Substitutions in an antibody Fv against Polaribacter cytochrome c

The surface that this antibody covered on cytochrome c from Polaribacter was a stretch of loop and short helix, where acidic and hydrophobic side chains lay close together, along with the nearby C-terminal tail. All structures and binding outcomes here were predicted by computer, and none was measured.

Target sequence: MNNYFKIIKKYVLFFIVLSLTSCLTNVEDEVEIDPCLDITFSVSVKPIIDAHCVQCHGNGGIYPNLTSYNLISLVAGKIKSEVVSREMPKEESLTQDQIDAIVCWVDSGALNN

Starting design: VH: EVQLVQSGAEVKKPGASVKVSCKASGYTFKFQQDHWVRQAPGQGLEWMGRIVINNGDTNYAQKFQGRVTMTRDTSISTAYMELSRLRSDDTAVYYCARLGLAYWGQGTLVTVSS VL: QSVLTQPPSVSEAPRQRVTISCSGSSSNIGDQHVHWYQQLPGKAPKLLIYYNKKRPAGVSDRFSGSKSGTSASLAISGLQSEDEADYYCAAWDESLSAWVFGGGTKLTVL

Computed backbone of the complex, before any changes:
């Protein structure tokens, strides 16, 4: 009277385990490479700074100048801390993807790439 | 998983153009760049340039300026490289690559012969 | 002519260690990360080492990378016949605003 139930429960558990194993395998393949590798200064970071920071941090302003790689890289650690804490920019907000791009760039060495 | 699938092999005559496609799947990031690298038979790897997927901005190696055009169609996740005024020394395998040259397509052989 | 200089070939016996050098300049290796690629015959290049010394998941710890000044090195220990391939170094070059590759090194396991 109960063998049929035991067989059905075994198959359900077996299928659940197989599904979990398959998902884990696929996830490992999809995250094999560090996504920060797409982040460069020229493509990722400079455009964010130009769009959101140089209004106040531009040439001829009273705040630190952020218009060139050399000027930006000198304060890269400070830029990271200010955007992560959301202290900067003052009158706008960066998306999390934009913050993550700055973090990736600074943590990989703030290179002129 | 990230996959880059390129268009098939092509045979071209000198003076023609070729347009190679690269369809990307399993990868989304806001700052994606599609790179193109070629390899002549028995030779090394040569970077040709890249296109920024979200805005279409390009950077071409100086050797290919004026002959190469890179484009993309974001609606079908596909990047393109077009090389014009082909000559016999353009015979090569052409690769697309993504994520800072980490993922590579299977390559597209372009043979230029008269 | 490649911007980065590699020996054209290296060879060593099975289970031994080999190093492949990559020489550049201050505009590339000196100020940029070095990456290494393995290319098996008839295959696309495969990322082997990135950011000078990091290994992607699935790459054996027999492969290691290092960088000093304007030069980099790939070391392969415990050589196996499956390691027979072409190996390329690559870096961004600031003055060219371009990726540059070494000429490639053919590894033979004798």
């Amino acid at each position: 009277m109960n063998n049929y139930f035991k067989i059905i429960k075994k198959y359900v558990l077996f299928f659940i385990v197989l599904s979990l194993t398959s998902c884990l395998t696929n996830v490992e393949d999809e995250v094999e490479i560090d996504p920060c590798l797409d982040i460069t200064f020229s493509v990722s970071v400079k455009p964010i700074i130009d769009a959101h920071c140089v209004q106040c941090h531009g040439n001829g302003g009273i705040y630190p100048n952020l218009t060139s790689y050399n000027l930006i890289s000198l304060v890269a650690g400070k830029i990271k801390s200010e955007v992560v804490s959301r202290e900067m920019p003052k009158e706008e907000s960066l998306t999390q993807d934009q913050i993550d791009a700055i973090v990736c760039w600074v943590d990989s060495g703030a290179l002129n790439n | 998983e990230v996959q880059l699938v390129q268009s098939g092999a092509e045979v071209k005559k000198p003076g023609a153009s070729v347009k190679v496609s690269c369809k990307a799947s399993g990868y989304t990031f806001k700052f994606q760049q599609d790179h193109w690298v070629r390899q002549a038979p028995g030779q090394g790897l040569e970077w040709m340039g890249r296109i920024v997927i979200n805005n279409g901005d390009t950077n071409y190696a100086q050797k290919f300026q004026g002959r190469v055009t890179m484009t993309r169609d974001t609606s079908i996740s596909t990047a393109y490289m077009e090389l014009s005024r082909l000559r016999s020394d353009d015979t090569a395998v052409y690769y697309c690559a993504r994520l800072g040259l980490a993922y590579w397509g299977q390559g597209t052989l372009v043979t230029v012969s008269s | 002519q490649s911007v980065l200089t590699q020996p054209p070939s290296v060879s060593e016996a099975p289970r031994q260690r080999v190093t492949i050098s990559c020489s550049g300049s201050s505009s590339n290796i000196g100020d940029q990360h070095v990456h290494w690629y393995q290319q098996l015959p008839g295959k696309a290049p495969k990322l082997l080492i990135y950011y000078n010394k990091k290994r992607p998941a699935g790459v054996s710890d027999r492969f290691s990378g290092s960088k000093s000044g304007t030069s980099a090195s790939l070391a392969i220990s415990g050589l196996q016949s499956e390691d027979e391939a072409d190996y390329y170094c690559a870096a961004w070059d600031e003055s060219l605003s371009a990726w540059v590759f070494g000429g490639g090194t053919k590894l033979t396991v004798l």

The prefixes H: and L: mark the antibody's heavy and light chains, each numbered sequentially, and residues without a prefix belong to the target. At the start, H:L99 in CDR-H3 lay against I33, P35 and D38, while CDR-H1 reached D38 and the residues beyond it. The light chain covered L37 and the tail from S108 to N113. Each candidate was made from the running best and compared with it.

Candidate 1. Two substitutions came together: R to Y at position H:50 in CDR-H2, and E to R at position L:94 in CDR-L3. The arginine had only grazed V43, and the glutamate N112. The pair was predicted to impair binding severely. No reliable bound arrangement emerged, so there were no new contacts to interpret. One change removed a charge and the other reversed one, but their effects could not be separated.

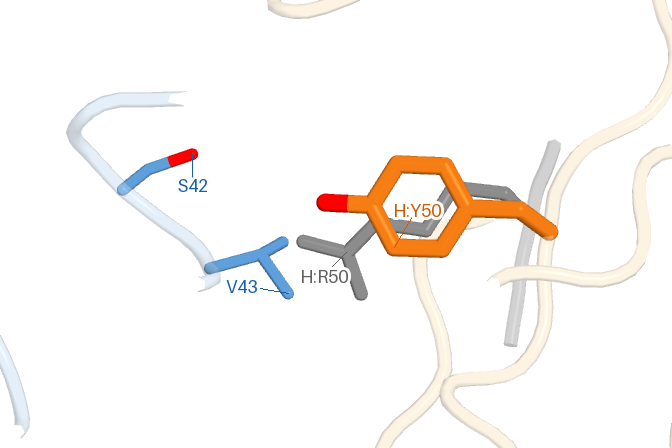
R to Y at position H:50 near S42 and V43, with the old side chain gray, the new one orange and target residues blue. In every panel, a dashed line is a polar contact in that particular model; only those that persist from model to model count as bonds in the text.

Candidate 2. The substitution was G to P at position H:100, a CDR-H3 residue that lightly brushed L37 and D38. Predicted binding was greatly reduced, and the complex could not be modelled with confidence. Glycine allows backbone shapes that proline forbids, so the change may have distorted the loop that held the neighboring H:L99 against the target.

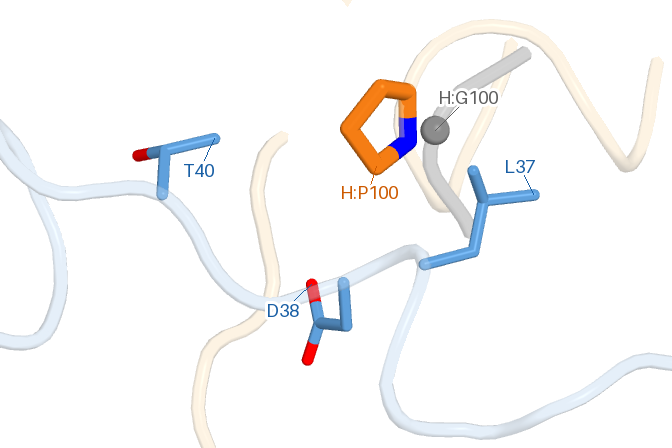
G to P at position H:100, with L37, D38 and T40.

Candidate 3. In CDR-L2, A to K at position L:57 replaced a small side chain resting on E32. Predicted binding was essentially unchanged, and the running best stayed. The lysine kept the contact and added a salt bridge to E32. Such bridges often gain little when exposed, perhaps because water already satisfies both charges.

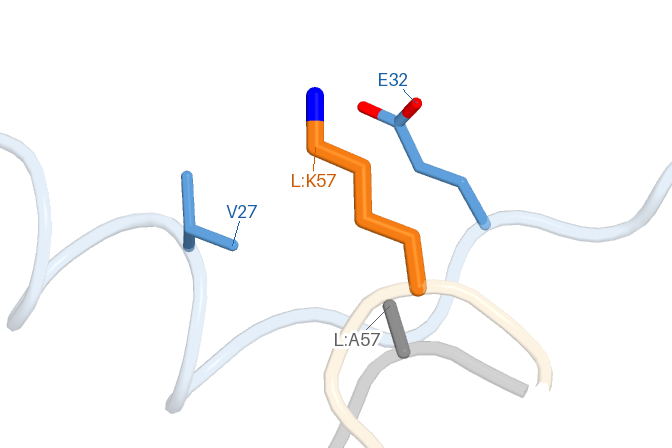
A to K at position L:57, with V27 and E32.

Candidate 4. Next door, P to S at position L:56 removed a ring that sat against I33. The predicted effect was neutral. Serine made no lasting target contact, and H:F29 also left D38 and I39. Neither loss appeared to matter much.

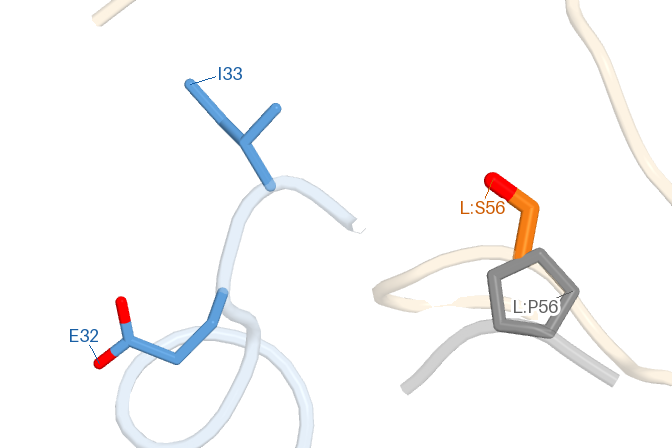
P to S at position L:56, with E32 and I33.

Candidate 5. The substitution E to N at position L:94 put a shorter, neutral amide in place of the glutamate that skimmed N112. This candidate underperformed in silico. Yet the asparagine lay against N112 and hydrogen-bonded to its backbone, while H:F29 lost touch with D38. These contacts did not explain the decline, and they showed that an added hydrogen bond need not make a better design.

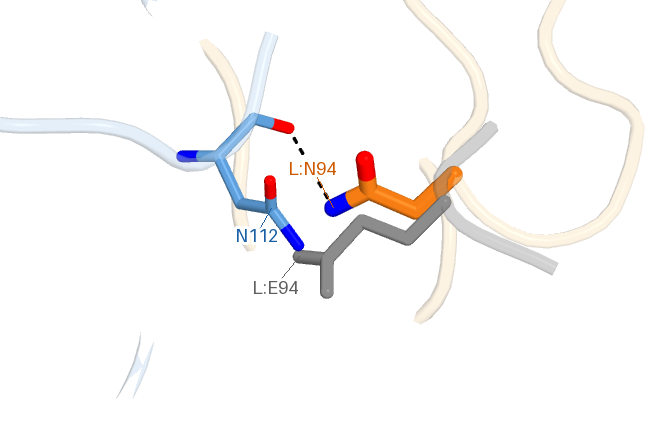
E to N at position L:94, beside N112.

Candidate 6. With E to D at position L:94, the same marginal neighbor of N112 was shortened but kept its charge. The change was expected to reduce affinity, so the starting design remained the running best. Aspartate scarcely reached N112, and H:L99 gained contact with L37. Since both shorter residues fared worse, glutamate's length may have mattered, although no contact revealed why.

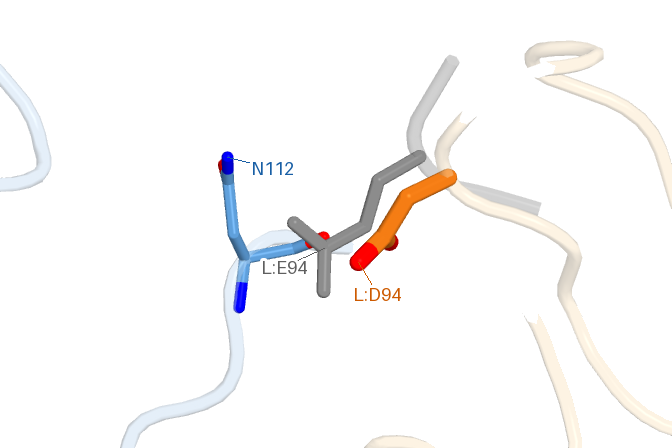
E to D at position L:94, beside N112.

Candidate 7. The proline against I33 was replaced again, by P to N at position L:56. In silico, the candidate performed about as well as the running best and did not displace it. Asparagine only brushed I33, and the framework residue L:Y50 gained a hydrogen bond to D34. Together with the serine result, this suggested that the proline's hydrophobic contact was dispensable.

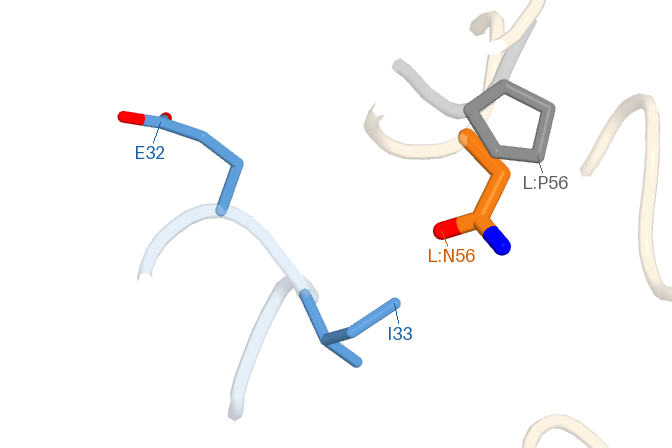
P to N at position L:56, with E32 and I33.

Candidate 8. In CDR-L3, W to M at position L:92 exchanged the large aromatic ring lying on N113 for a flexible side chain. No appreciable change in binding was predicted, and tryptophan stayed. Methionine also lay on N113, so this terminal residue apparently did not need an aromatic partner.

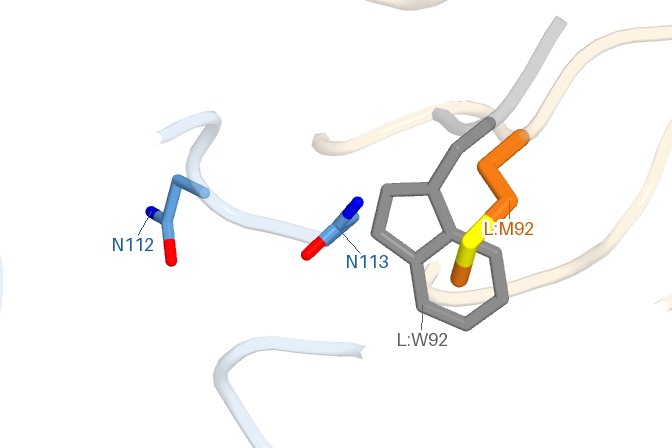
W to M at position L:92, with N112 and N113.

Candidate 9. The substitution Q to I at position H:33 altered a CDR-H1 residue that hydrogen-bonded to the backbone of D38 and rested on V43. The predicted effect was negative, and the model gave no dependable placement on the target. Isoleucine can pack against valine, but its side chain cannot form hydrogen bonds, which may have been the cost.

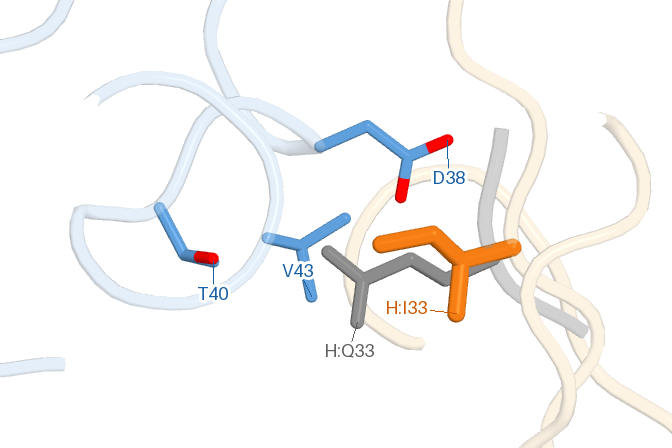
Q to I at position H:33, with D38, T40 and V43.

Candidate 10. Two side chains grew slightly, through V to I at position H:52 and G to A at position H:100. The valine, in CDR-H2, had touched V43, and the glycine had grazed L37 and D38. The candidate underperformed badly in silico and yielded no trustworthy complex. This fitted the proline result in suggesting that H:100 needed glycine's small size or flexibility, but the isoleucine could also have been responsible.

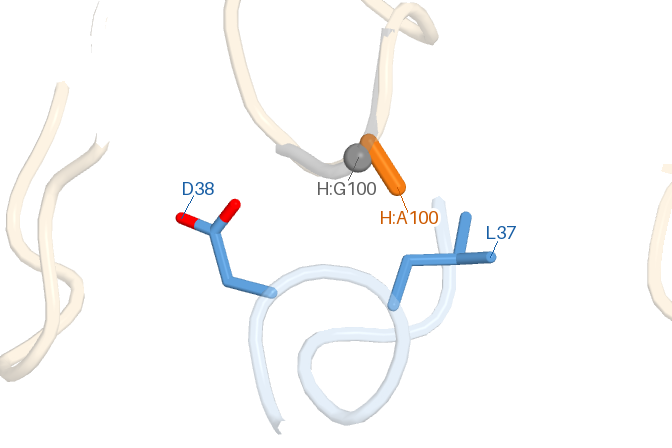
G to A at position H:100, with L37 and D38.

Candidate 11. In CDR-L1, Q to I at position L:32 removed an amide that hydrogen-bonded to the backbone of N112. Affinity was expected to fall sharply. The binding geometry was too uncertain to read, but a plausible inference was that the tail needed a polar partner here, which isoleucine could not provide.

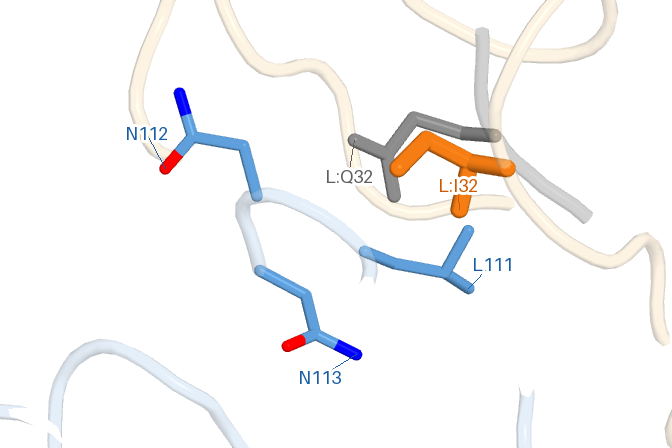
Q to I at position L:32, with L111, N112 and N113.

Candidate 12. The substitution D to E at position H:34 lengthened a CDR-H1 residue that had no persistent target contact. It was predicted to improve binding, and this candidate became the running best. The glutamate made no steady contact either, but its neighbors changed partners. H:Q32 gained a hydrogen bond from its own backbone to D38 and another to S44, and H:Q33 gained one to T40. Meanwhile H:Y27 lost its bond to D38, and H:F29 left D38 and I39. The benefit was probably indirect, coming from a repositioned loop.

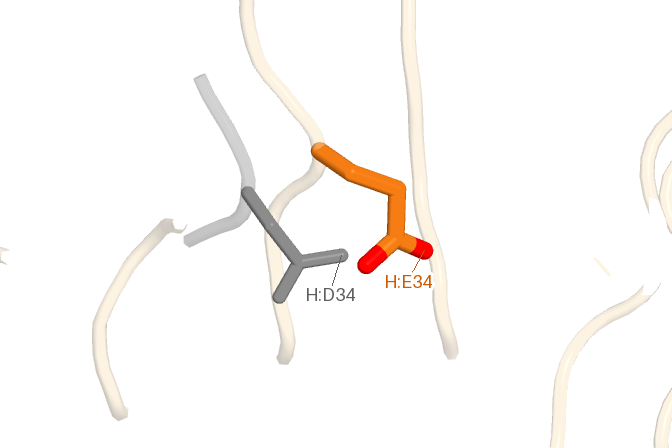
D to E at position H:34, with no target residue near enough to be drawn.

Candidate 13. Tyrosines entered at two sites, Q to Y at position H:33 and E to Y at position L:94. The glutamine had bonded to T40 and the D38 backbone and touched V43, while the glutamate had skimmed N112. Predicted binding was much reduced. H:Y33 lay on D38, T40 and V43 and kept the bond to T40, but not the one to the D38 backbone. L:Y94 packed against N112, and H:Q32 and H:G100 gained contacts with D38. The extra packing evidently did not compensate, and either substitution could have been at fault, since both positions had already proved sensitive.

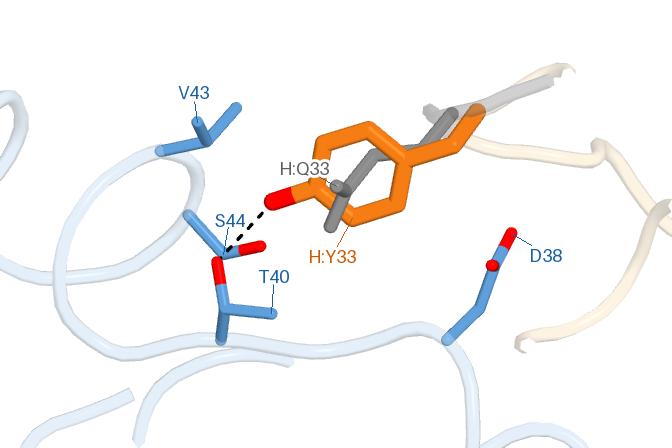
Q to Y at position H:33, with D38, T40, V43 and S44.

Candidate 14. The ring on N113 was exchanged once more, by W to L at position L:92. Predicted binding held roughly level, leaving candidate 12 as the running best. Leucine kept the N113 contact, while H:Q33 traded its bond to T40 for one from its own backbone to D38. As with methionine, a smaller nonpolar side chain seemed sufficient.

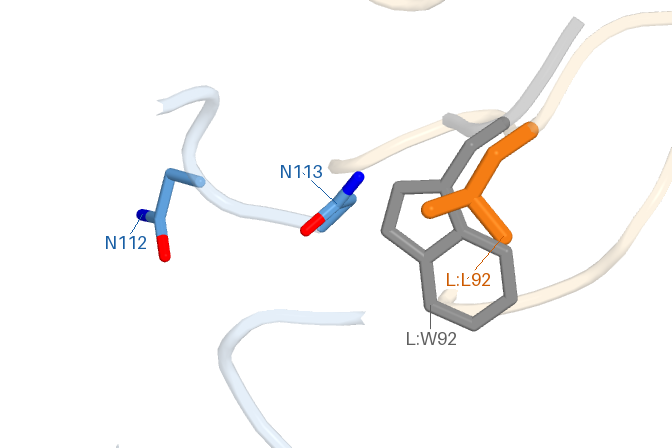
W to L at position L:92, with N112 and N113.

Candidate 15. The substitution F to Y at position H:29 added a hydroxyl to a CDR-H1 ring that no longer touched the target consistently. This candidate outperformed the running best in silico and replaced it. Tyrosine had no stable target contact either, although H:Q32 now packed against D38 and L:Y51 hydrogen-bonded to the backbone of L37. The more polar ring may have helped the loop settle, but the contacts offered no direct explanation.

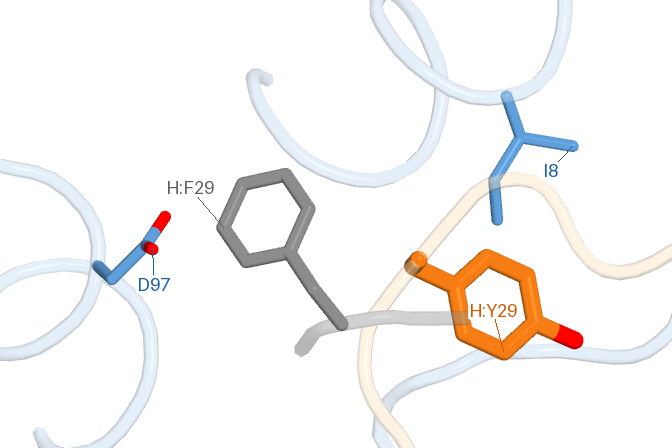
F to Y at position H:29, with I8 and D97.

Candidate 16. Within CDR-H1, T to G at position H:28 accompanied Q to I at position H:33. The threonine had no regular target partner, whereas the glutamine bonded to T40 and the D38 backbone and touched V43. The predicted effect was strongly negative. H:G28 stayed clear of the target. H:I33 packed on D38 and V43 and bonded to D38 through its own backbone, but glutamine's side-chain bonds were gone, as were the contacts of H:Q32 with D38 and S44. A bond from H:Y27 to D38 and a salt bridge from H:K30 to D97 did not make up the difference. Losing the polar network was a likely cause, consistent with candidate 9, though the glycine may have contributed.

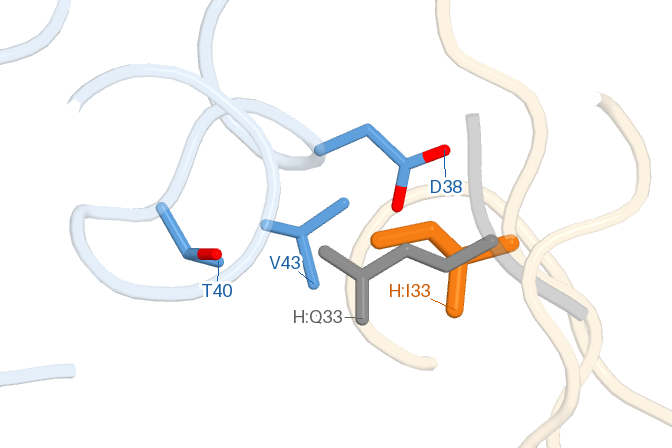
Q to I at position H:33, with D38, T40 and V43.

Candidate 17. Here A to G at position H:102 in CDR-H3 was combined with K to N at position L:53 in CDR-L2. The alanine had rested on I33, and the lysine had no sustained target contact. The pair was expected to enhance affinity and was carried forward. H:G102 only grazed I33, and L:N53 made no steady contact. However, L:L47 now met I33, L:Y50 hydrogen-bonded to D34, and the H:Q33 backbone bonded to D38. Removing the methyl group may have let I33 settle toward the light chain, but neither substitution was tested alone.

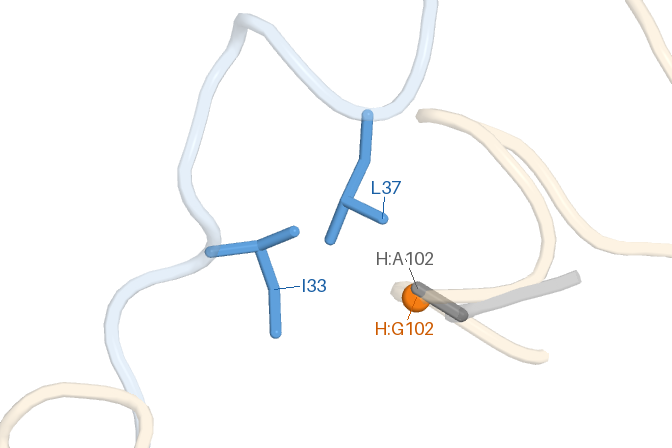
A to G at position H:102, with I33 and L37.

Candidate 17 was the best design overall, carrying H:Y29, H:E34, H:G102 and L:N53. Its predicted binding was far better than that of the starting design, although the modelled interface was only moderately confident.

Final design: VH: EVQLVQSGAEVKKPGASVKVSCKASGYTYKFQQEHWVRQAPGQGLEWMGRIVINNGDTNYAQKFQGRVTMTRDTSISTAYMELSRLRSDDTAVYYCARLGLGYWGQGTLVTVSS VL: QSVLTQPPSVSEAPRQRVTISCSGSSSNIGDQHVHWYQQLPGKAPKLLIYYNNKRPAGVSDRFSGSKSGTSASLAISGLQSEDEADYYCAAWDESLSAWVFGGGTKLTVL

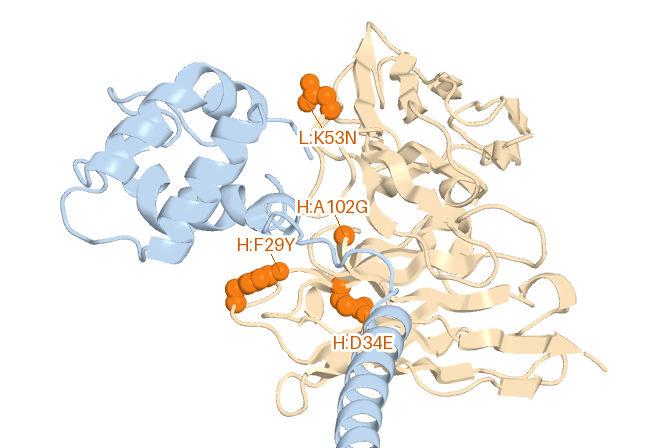
The whole final complex, with the target pale blue, the binder pale orange and side chains that differ from the start as orange spheres.

For this target, the predictions favored a polar grip around D38 with hydrophobic packing beside it. H:Q32 and H:Q33 supplied hydrogen bonds to D38, T40 and S44, and H:V52 touched V43. H:L99 covered I33, P35 and D38, with H:Y103 and L:L47 also on I33, while L:Y50 and L:Y51 combined ring packing on L37 with hydrogen bonds nearby. The tail was held by the polar side chains of L:Q32 and L:H33. Many of these residues were never varied, so their roles rested on modelled contacts alone.

The predictions also favored glutamine at H:33 and L:32, glycine at H:100 and glutamate at L:94. Isoleucine in place of either glutamine, proline at H:100 and a shorter side chain at L:94 were the clearest things to avoid. Positions L:56, L:57 and L:92 tolerated the replacements tried without benefiting from them. The predicted gains came from small changes around the contacting residues: glutamate at H:34, tyrosine at H:29, and glycine at H:102 together with asparagine at L:53.